# Editing a minibinder against RNA-binding protein S4

The target is RNA-binding protein S4 from Bacillaceae.

Target sequence: MHIYQHFRPEEKEFIDTVIRWKEEVANQYAPKLTDFLHPRERQIVEAIIGSQSEVLVSFEGLLPDAERKRCLIYPDYFQPKIEDFDLALLEVEYPRKFITLEHRQILGALMSLGIRREKYGDILLSDDRIQLIAANELKSYITLQFTEVGKSQIELIEKNRKEIIQPNEEWSEYQTTVSSLRLDVMLSTLLKISRNKAQAYITTNKVKVNWREEDRVSFICEPGDMISVRGKGRLKIFSLDGQTRREKWKVTAGLLN

Starting binder sequence: ESEYLKALSPKDRFIMKFILSLYYDDGMSESQIKDFIYDNREKYDISFDDMFSTFKEIVKERD

Co-folded model of the target and the binder:
């Protein structure tokens, strides 16, 4: 069976890269550390390398639920430690009493420095604290060059990994009811679009549930599910809060800002 | 590689690839992408209309 049949055509270059990484590690019998991989890329790595080969993989992003993680691809004699992932934790010092910084402003500032997205991991925001996870080899460059966000002067301060904050993402929470836990009904309700439009998103491969494409309109959603819809952003189902007298489900969900 | 992407200057191509990564990999909405381009237009000396329209053409092409 051709490996590419289970992947999208635009993923072919990355698939070929992962195959090459596997071969390099097997041939050189030495570990290889990748740049930061997003969740779909990590799924591809796991599918191609697998858990039953002489070549192993581990991922690290400093938080268990980190979205972006570096991958260590290694031979079976190697025992990975967190230090092997070469991660730096950097906190943004800024005049937080007078200004507020948004996630997209941090991204814009990194983009303005010409830093490729795969060279840093998650940007963590919790209350008024902001942290950036970066590849350790970029630490000195970013600390020297990343001194402004928007019109505000900032300073990056290296922190010990144990000082990592838990991100407090800003969700636009919805408390509503749905007639069914079907994916098409959930999307129709939460995005305020017609059920037919929701079905079109699902059947044309524009919907992911927990980072995996879902094309079944009748997929049953569960609490904790994260649903991304191309062009519409991310939704999360926080809880099912029981049923109404009309036997509809009470749902707490959110749209990520 | 999209012909729209190849037609951009090296600087604008880097920016567009970054924007496309935010859309496809980070899962930003079209509205969030619009806001991102607008907020950074002065710092990066980019045309909002040109960059956003090019973004939309590339997305349409991939659909």
């Amino acid at each position: 069976m051709h490996i590419y049949q289970h992947f999208r055509p635009e993923e072919k270059e990355f698939i070929d890269t992962v195959i090459r990484w596997k071969e390099e590690v097997a041939n050189q019998y030495a570990p290889k550390l990748t740049d930061f991989l997003h969740p779909r890329e990590r799924q591809i790595v796991e599918a191609i390398i697998g858990s039953q080969s002489e070549v192993l993989v581990s991922f690290e992003g400093l938080l268990p639920d980190a979205e972006r993680k570096r991958c260590l691809i290694y031979p079976d004699y190697f025992q990975p430690k967190i230090e092997d992932f070469d991660l730096a934790l950097l906190e943004v010092e800024y005049p937080r009493k007078f200004i507020t910084l948004e996630h997209r402003q941090i991204l814009g500032a990194l983009m303005s420095l010409g830093i490729r997205r795969e060279k840093y991991g998650d940007i963590l925001l919790s209350d008024d604290r902001i942290q950036l996870i970066a590849a350790n080899e970029l630490k000195s460059y970013i600390t020297l060059q990343f001194t402004e966000v928007g019109k505000s002067q900032i300073e990056l301060i290296e922190k010990n990994r144990k000082e990592i904050i838990q991100p407090n993402e800003e969700w636009s929470e919805y408390q509503t009811t749905v007639s069914s836990l079907r994916l098409d009904v959930m999307l129709s309700t939460l995005l305020k679009i017609s059920r037919n439009k929701a079905q079109a998103y699902i059947t044309t491969n524009k919907v992911k549930v927990n980072w995996r494409e879902e094309d079944r309109v009748s997929f049953i959603c569960e609490p904790g599910d994260m649903i991304s819809v191309r062009g519409k952003g991310r939704l999360k189902i926080f809880s099912l809060d029981g049923q109404t007298r009309r036997e509809k489900w009470k749902v707490t969900a959110g749209l990520l800002n | 590689e999209s012909e729209y992407l190849k037609a951009l200057s090296p600087k604008d191509r880097f920016i567009m690839k970054f924007i496309l990564s935010l859309y496809y990999d980070d899962g930003m909405s079209e509205s969030q992408i619009k806001d991102f381009i607008y907020d950074n237009r002065e710092k990066y000396d980019i045309s909002f209309d040109d960059m956003f329209s090019t973004f939309k053409e590339i997305v349409k092409e991939r659909d």

Every structure and binding outcome here is a prediction drawn from a modeled interface, not a measurement.

Design 1. The starting binder, the first parent sequence, receives Phe14→Met and Phe18→Lys in helix 2. Both rings rest on target Met111, with Phe14 also touching target Gly114 and Arg116, and Phe18 target Arg117 and Tyr120. Predicted affinity falls sharply, and the edits are dropped. The model finds no reliable bound arrangement. Removing both rings and putting a positive charge near Arg117 may spoil this patch, though the two effects cannot be separated.

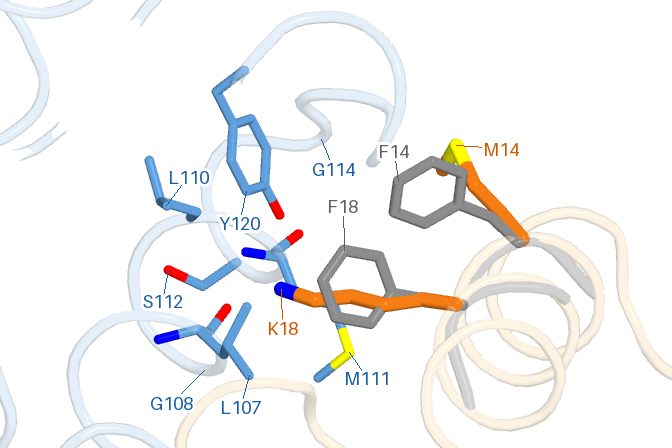
Phe14→Met and Phe18→Lys overlaid on the parent pose near target Met111, Gly114 and Tyr120, with old side chains gray, new ones orange and target residues blue. Throughout, dashed lines are the polar contacts of just the one model drawn; the discussion ignores those that don't recur across predictions.

Design 2. Phe14→Leu changes the ring on target Met111, Gly114 and Arg116, while Glu30→Gln changes a helix 3 residue whose backbone hydrogen-bonds to that of target Gly231. Computed binding goes down, so the parent sequence stays. Gln30 keeps the backbone bond, but Leu14 makes no lasting contact. Binder Phe18 also loses target Tyr120, and binder Lys43 its salt bridge to target Glu148. Leucine may lack the reach of the ring.

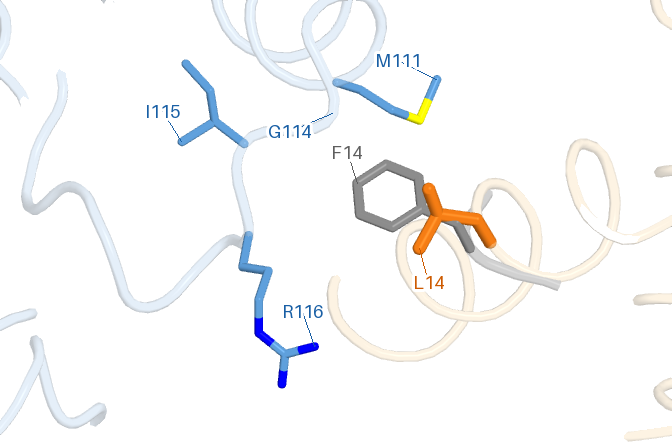
Phe14→Leu beside target Met111, Gly114, Ile115 and Arg116.

Design 3. Phe14→Tyr adds a hydroxyl to the ring on target Met111, and Asp26→Trp alters helix 2 farther along. Asp26 forms salt bridges with target Arg68 and Arg117 and a backbone hydrogen bond to target Arg234, while lying near the like charge of target Glu67. The design ranks far lower and is set aside. It cannot be docked with confidence. Trading a small anion between two arginines for a bulky indole is a plausible cause, but tyrosine may contribute.

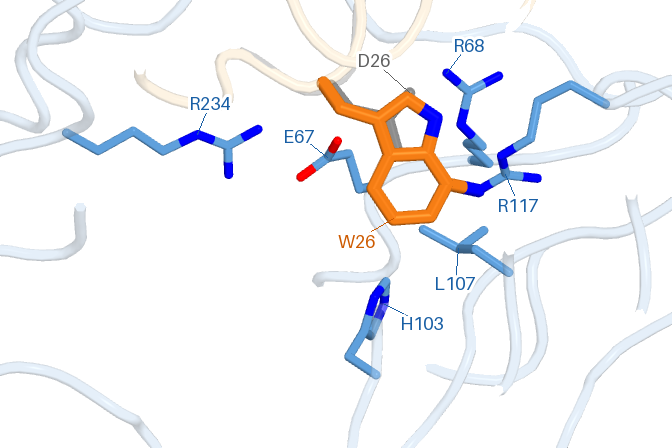
Asp26→Trp among target Glu67, Arg68, Arg117 and Arg234.

Design 4. Phe14→Val is the only edit, replacing the ring that lies against target Met111, Gly114 and Arg116. Predicted affinity decreases, and Phe14 is retained. Valine just grazes Gly114, and binder Tyr44 comes off Met111. New packing elsewhere, including binder Phe18 on target Leu107, does not compensate. Here the loss can be assigned to position 14, where a short, branched side chain probably covers too little surface and suits the helix less well.

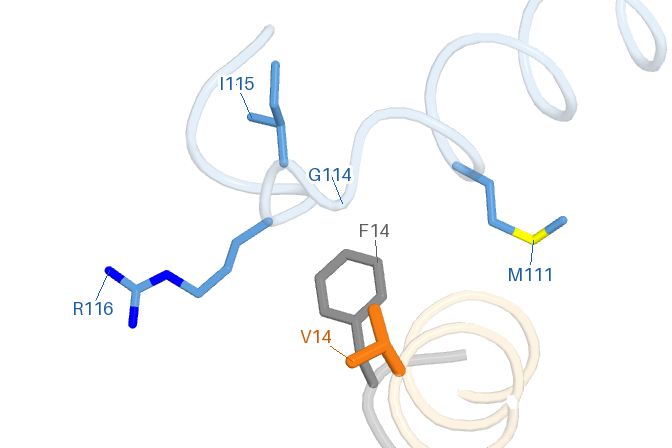
Phe14→Val next to target Met111, Gly114, Ile115 and Arg116.

Design 5. Helix 3 takes Phe36→Asn and Lys43→Glu. Phe36 sits against target Leu107, Gly108 and Met111, while Lys43 touches target Ser112 and pairs with target Glu148. These edits are predicted to weaken binding and are not kept. Asn36 only brushes the patch, and Glu43 still meets Ser112 but has no salt bridge. Binder Tyr44 loses its packing, although binder Ile19 and Asn40 gain some. A small amide probably covers this nonpolar surface poorly, and the charge reversal may also matter.

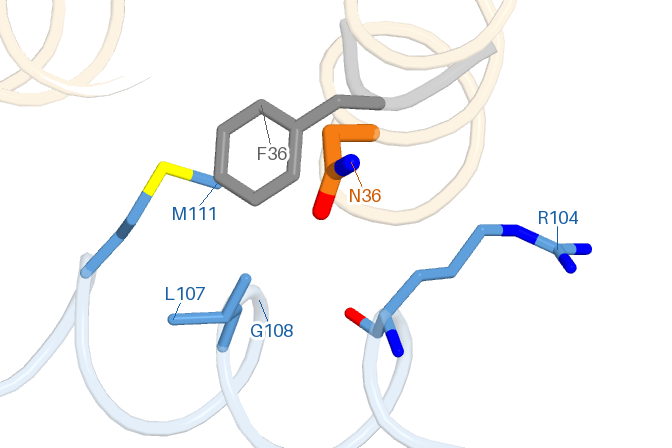
Phe36→Asn facing target Arg104, Leu107, Gly108 and Met111.

Design 6. Asp25→Asn and Asp26→Gln turn neighboring helix 2 acids into amides. Asp25 touches and hydrogen-bonds to target His38, and Asp26 pairs with target Arg68 and Arg117. Computed binding goes down steeply, leaving the parent sequence in place. No dependable pose emerges. Since amides can form hydrogen bonds but not salt bridges, the result suggests that negative charge matters at one or both positions.

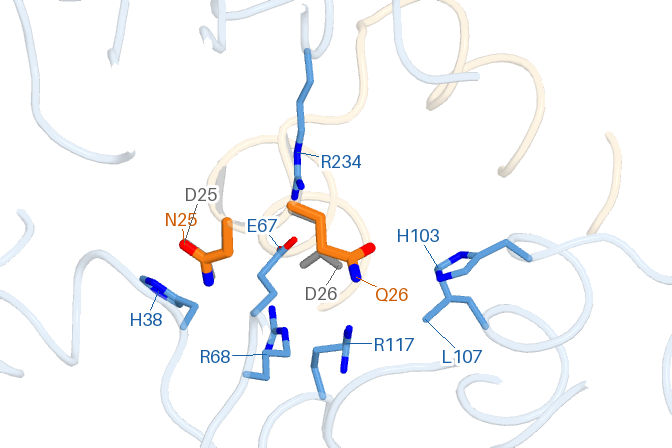
Asp25→Asn and Asp26→Gln laid onto the parent pose, with target His38, Arg68 and Arg117.

Design 7. Met28→Phe alters a loop residue that skims target Leu107 and Gly233, and Asp39→Glu lengthens a helix 3 acid paired with target Arg104. Predicted affinity increases, and this design becomes the parent sequence. Phe28 settles against Leu107, while Glu39 keeps the salt bridge and also lies along Arg104. The ring and the extra methylene may each add buried surface, but neither is tested alone.

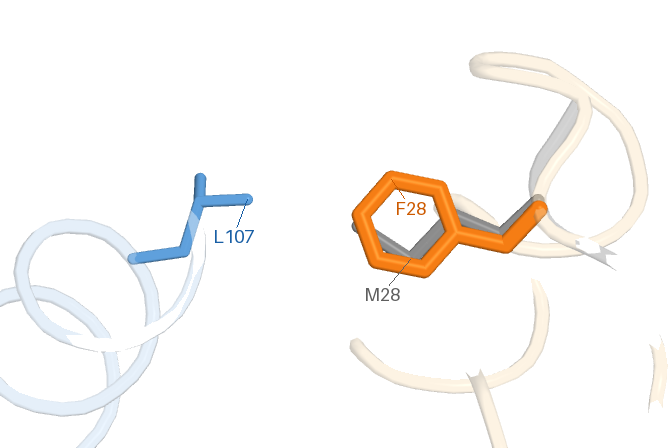
Met28→Phe with target Leu107.

Design 8. The edits are Phe14→Ser and, in helix 3, Asn40→Ile. In this parent sequence Phe14 contacts target Met111, Gly114, Ile115 and Arg116, and Asn40 also touches Met111. The design ranks lower and is discarded. Ser14 holds no stable contact, whereas Ile40 stays on Met111 and binder Glu39 picks up target Gln105. The missing ring is the likelier cause, in line with design 4.

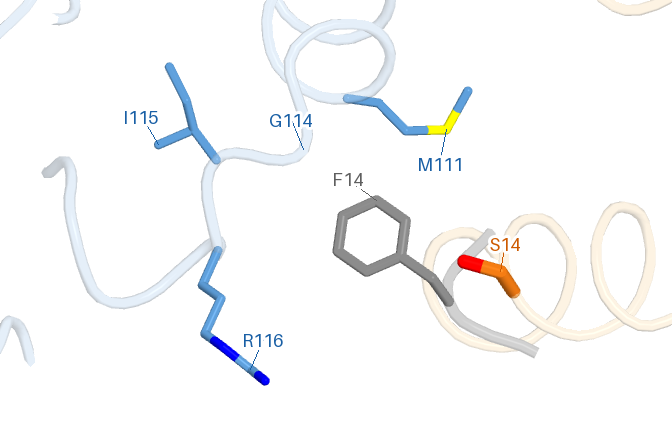
Phe14→Ser near target Met111, Gly114, Ile115 and Arg116.

Design 9. Glu30→Leu puts a nonpolar side chain on the helix 3 residue that hydrogen-bonds to target Gly231. Predicted affinity is essentially unchanged, and the parent sequence keeps Glu30. Leu30 makes the same bond. Because it runs from backbone to backbone, the side chain probably matters little, and glutamine also preserves it in design 2.

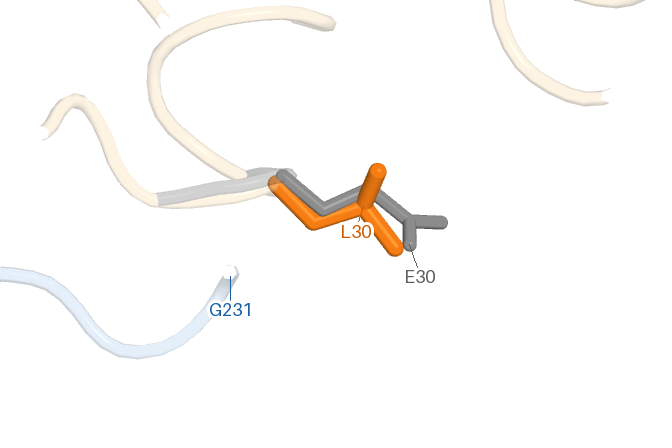
Glu30→Leu alongside target Gly231.

Design 10. Phe14→Ile replaces the ring on target Met111 and Gly114 through Arg116, and Phe28→Asp replaces the loop ring on target Leu107. Predicted affinity decreases greatly, so both rings stay. Ile14 finds no consistent partner, and Asp28 forms a salt bridge with target Arg104. Target Arg68 switches from binder Asp26 to Asp25, binder Glu30 loses its backbone bond, and binder Phe36 leaves Leu107. The new polar contacts apparently cannot repay what is lost.

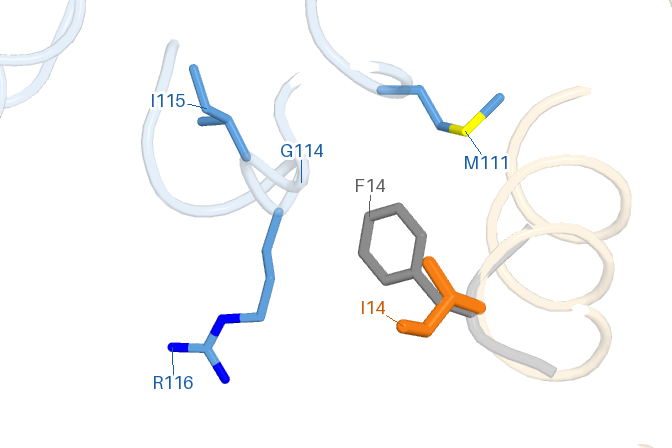
Phe14→Ile with target Met111, Gly114, Ile115 and Arg116.

Design 11. Phe14→Tyr, at the target Met111 patch, now accompanies Asp26→Leu, at the acid that bridges target Arg68 and Arg117. The pair is predicted to weaken binding severely and is not carried forward. The binder's placement becomes uncertain. Leucine is closer to aspartate in size than tryptophan is, which hints that lost charge matters more than bulk. However, designs 3 and 11 share Tyr14, so its part remains unresolved.

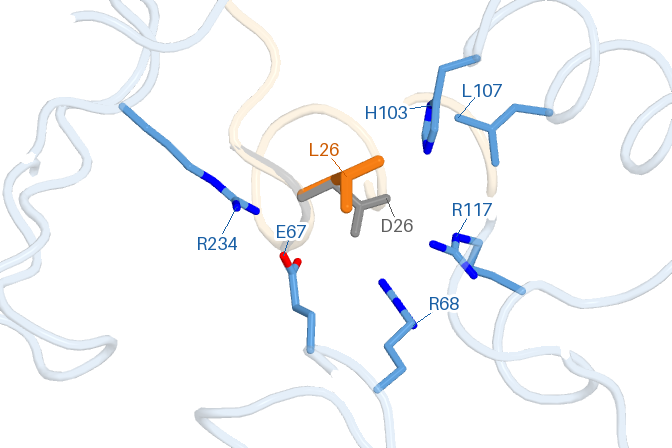
Asp26→Leu superimposed on the parent pose, among target Glu67, Arg68, Arg117 and Arg234.

Design 12. Phe14→Val and Tyr23→Met edit two aromatic residues of helix 2, the first lying on the target Met111 patch and the second on target Arg230 and Gly231. Computed binding goes far down, and the parent sequence stands. The model gives no trustworthy contacts to inspect. Valine alone has a milder effect in design 4, so Tyr23 may be a second anchor, although the two designs have different parents.

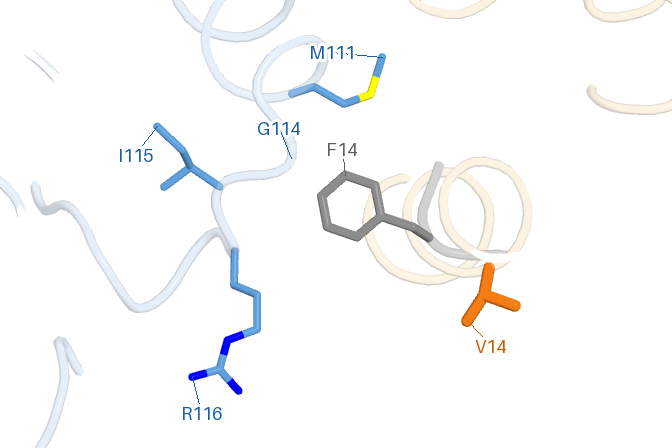
Phe14→Val placed on the parent pose, by target Met111, Gly114, Ile115 and Arg116.

Design 13. Helix 2 receives Ser21→Trp and Leu22→Asp. Ser21 lightly contacts target Arg68 and Arg117, and Leu22 leans on target Leu107. This design ranks much lower, and neither edit is kept. The binder shifts: Asp22 meets Arg117, Trp21 has no steady partner, and binder Tyr23 moves from target Arg230 and Gly231 to Leu107. A charge at a nonpolar contact, extra bulk near the arginines, or both may drive the rearrangement.

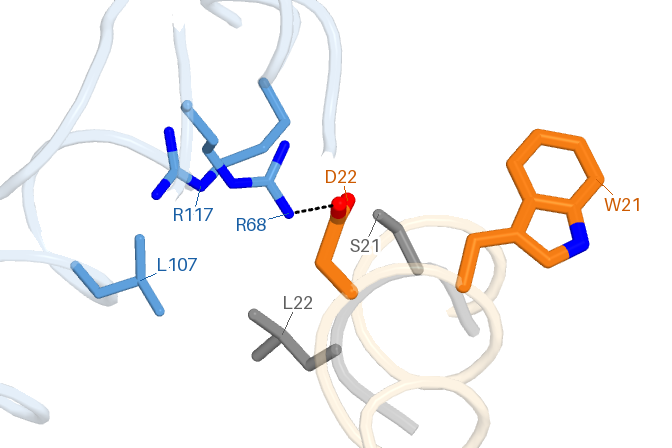
Ser21→Trp and Leu22→Asp near target Arg68, Leu107 and Arg117.

Design 14. Phe14→Trp enlarges one ring on target Met111, while Phe18→Leu removes its neighbor, which also touches target Leu107, Arg117 and Tyr120. Predicted affinity falls a long way, so the phenylalanines remain. No well-defined complex is predicted. Both replacements are hydrophobic, which suggests that shape matters as well as nonpolar character at one or both sites.

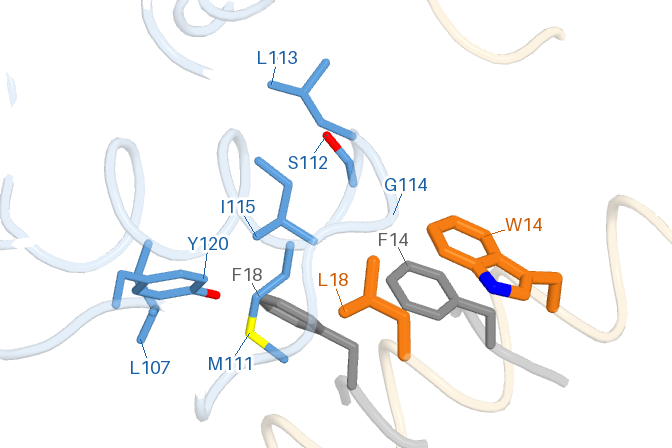
Phe14→Trp and Phe18→Leu beside target Leu107, Met111, Gly114 and Tyr120.

Design 15. Lys43→Asn shortens and neutralizes a helix 3 residue that, in this parent sequence, rests on target Ser112 without the earlier salt bridge to target Glu148. Predicted affinity rises sharply, making this design the parent sequence. Asn43 only skims target Met111 and Ser112. Binder Ser21 gains a hydrogen bond to target Arg117, while binder Phe28 and Tyr44 lose their packing on target Leu107 and Ser112, respectively. These contacts do not explain so large a gain.

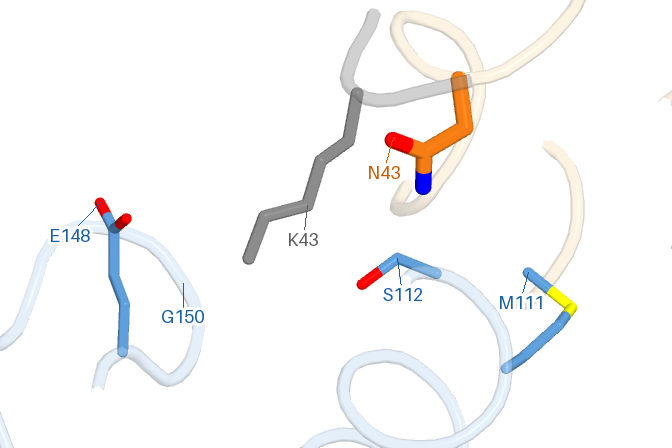
Lys43→Asn with target Met111, Ser112, Glu148 and Gly150.

Design 16. Tyr24→Phe edits a helix 2 residue that lies against target Arg230 and makes a backbone hydrogen bond to target Lys208. Ser29→Thr edits a loop residue touching target Lys232. Computed binding stays about level, and the parent sequence is retained. Phe24 keeps Arg230 but loses the Lys208 bond, and Thr29 adds target Gly231. Binder Glu30 loses its backbone bond, while binder Asp25 gains one to target Arg234 and binder Phe28 reaches target Arg104. The gains and losses may cancel.

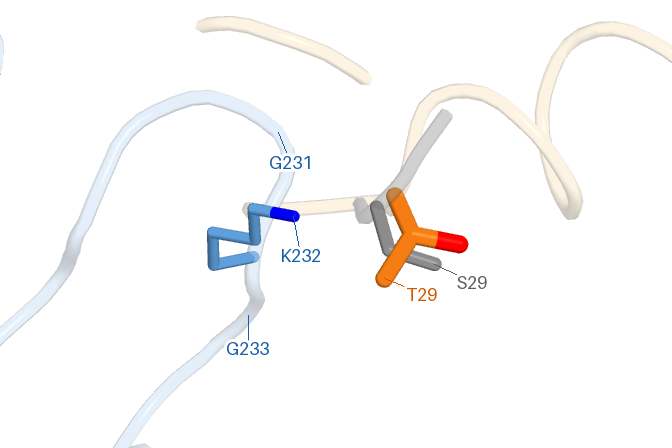
Ser29→Thr next to target Gly231, Lys232 and Gly233.

The best design overall is design 15, which carries Met28→Phe, Asp39→Glu and Lys43→Asn. It ranks far higher than the starting binder, and its interface is modeled with confidence.

Final binder sequence: ESEYLKALSPKDRFIMKFILSLYYDDGFSESQIKDFIYENRENYDISFDDMFSTFKEIVKERD

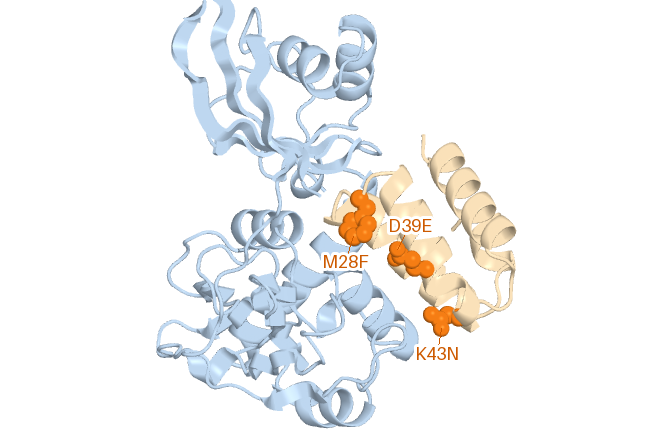
The final complex, with the target pale blue, the binder pale orange and the side chains that differ from the start as orange spheres.

Against this target, the predictions favor phenylalanines at binder positions 14, 18 and 36, gathered around target Met111. Every design that replaces Phe14 ranks lower, although only valine is tested alone, and the evidence for the other two rings comes from paired edits. They also favor an acid at binder position 26, between target Arg68 and Arg117, and Tyr23 against target Arg230 and Gly231, again on the evidence of paired edits.

Around that core, the predictions prefer binder Phe28 together with Glu39, which pairs with target Arg104, and a short, neutral asparagine over lysine at position 43. Binder position 30 contacts the target through its backbone and tolerates leucine, while positions 24 and 29 accept conservative edits. The changes to avoid, as modeled, are shrinking the core rings or making them polar, neutralizing the binder's Asp25 and Asp26 pair, and combining bulk at position 21 with charge at position 22.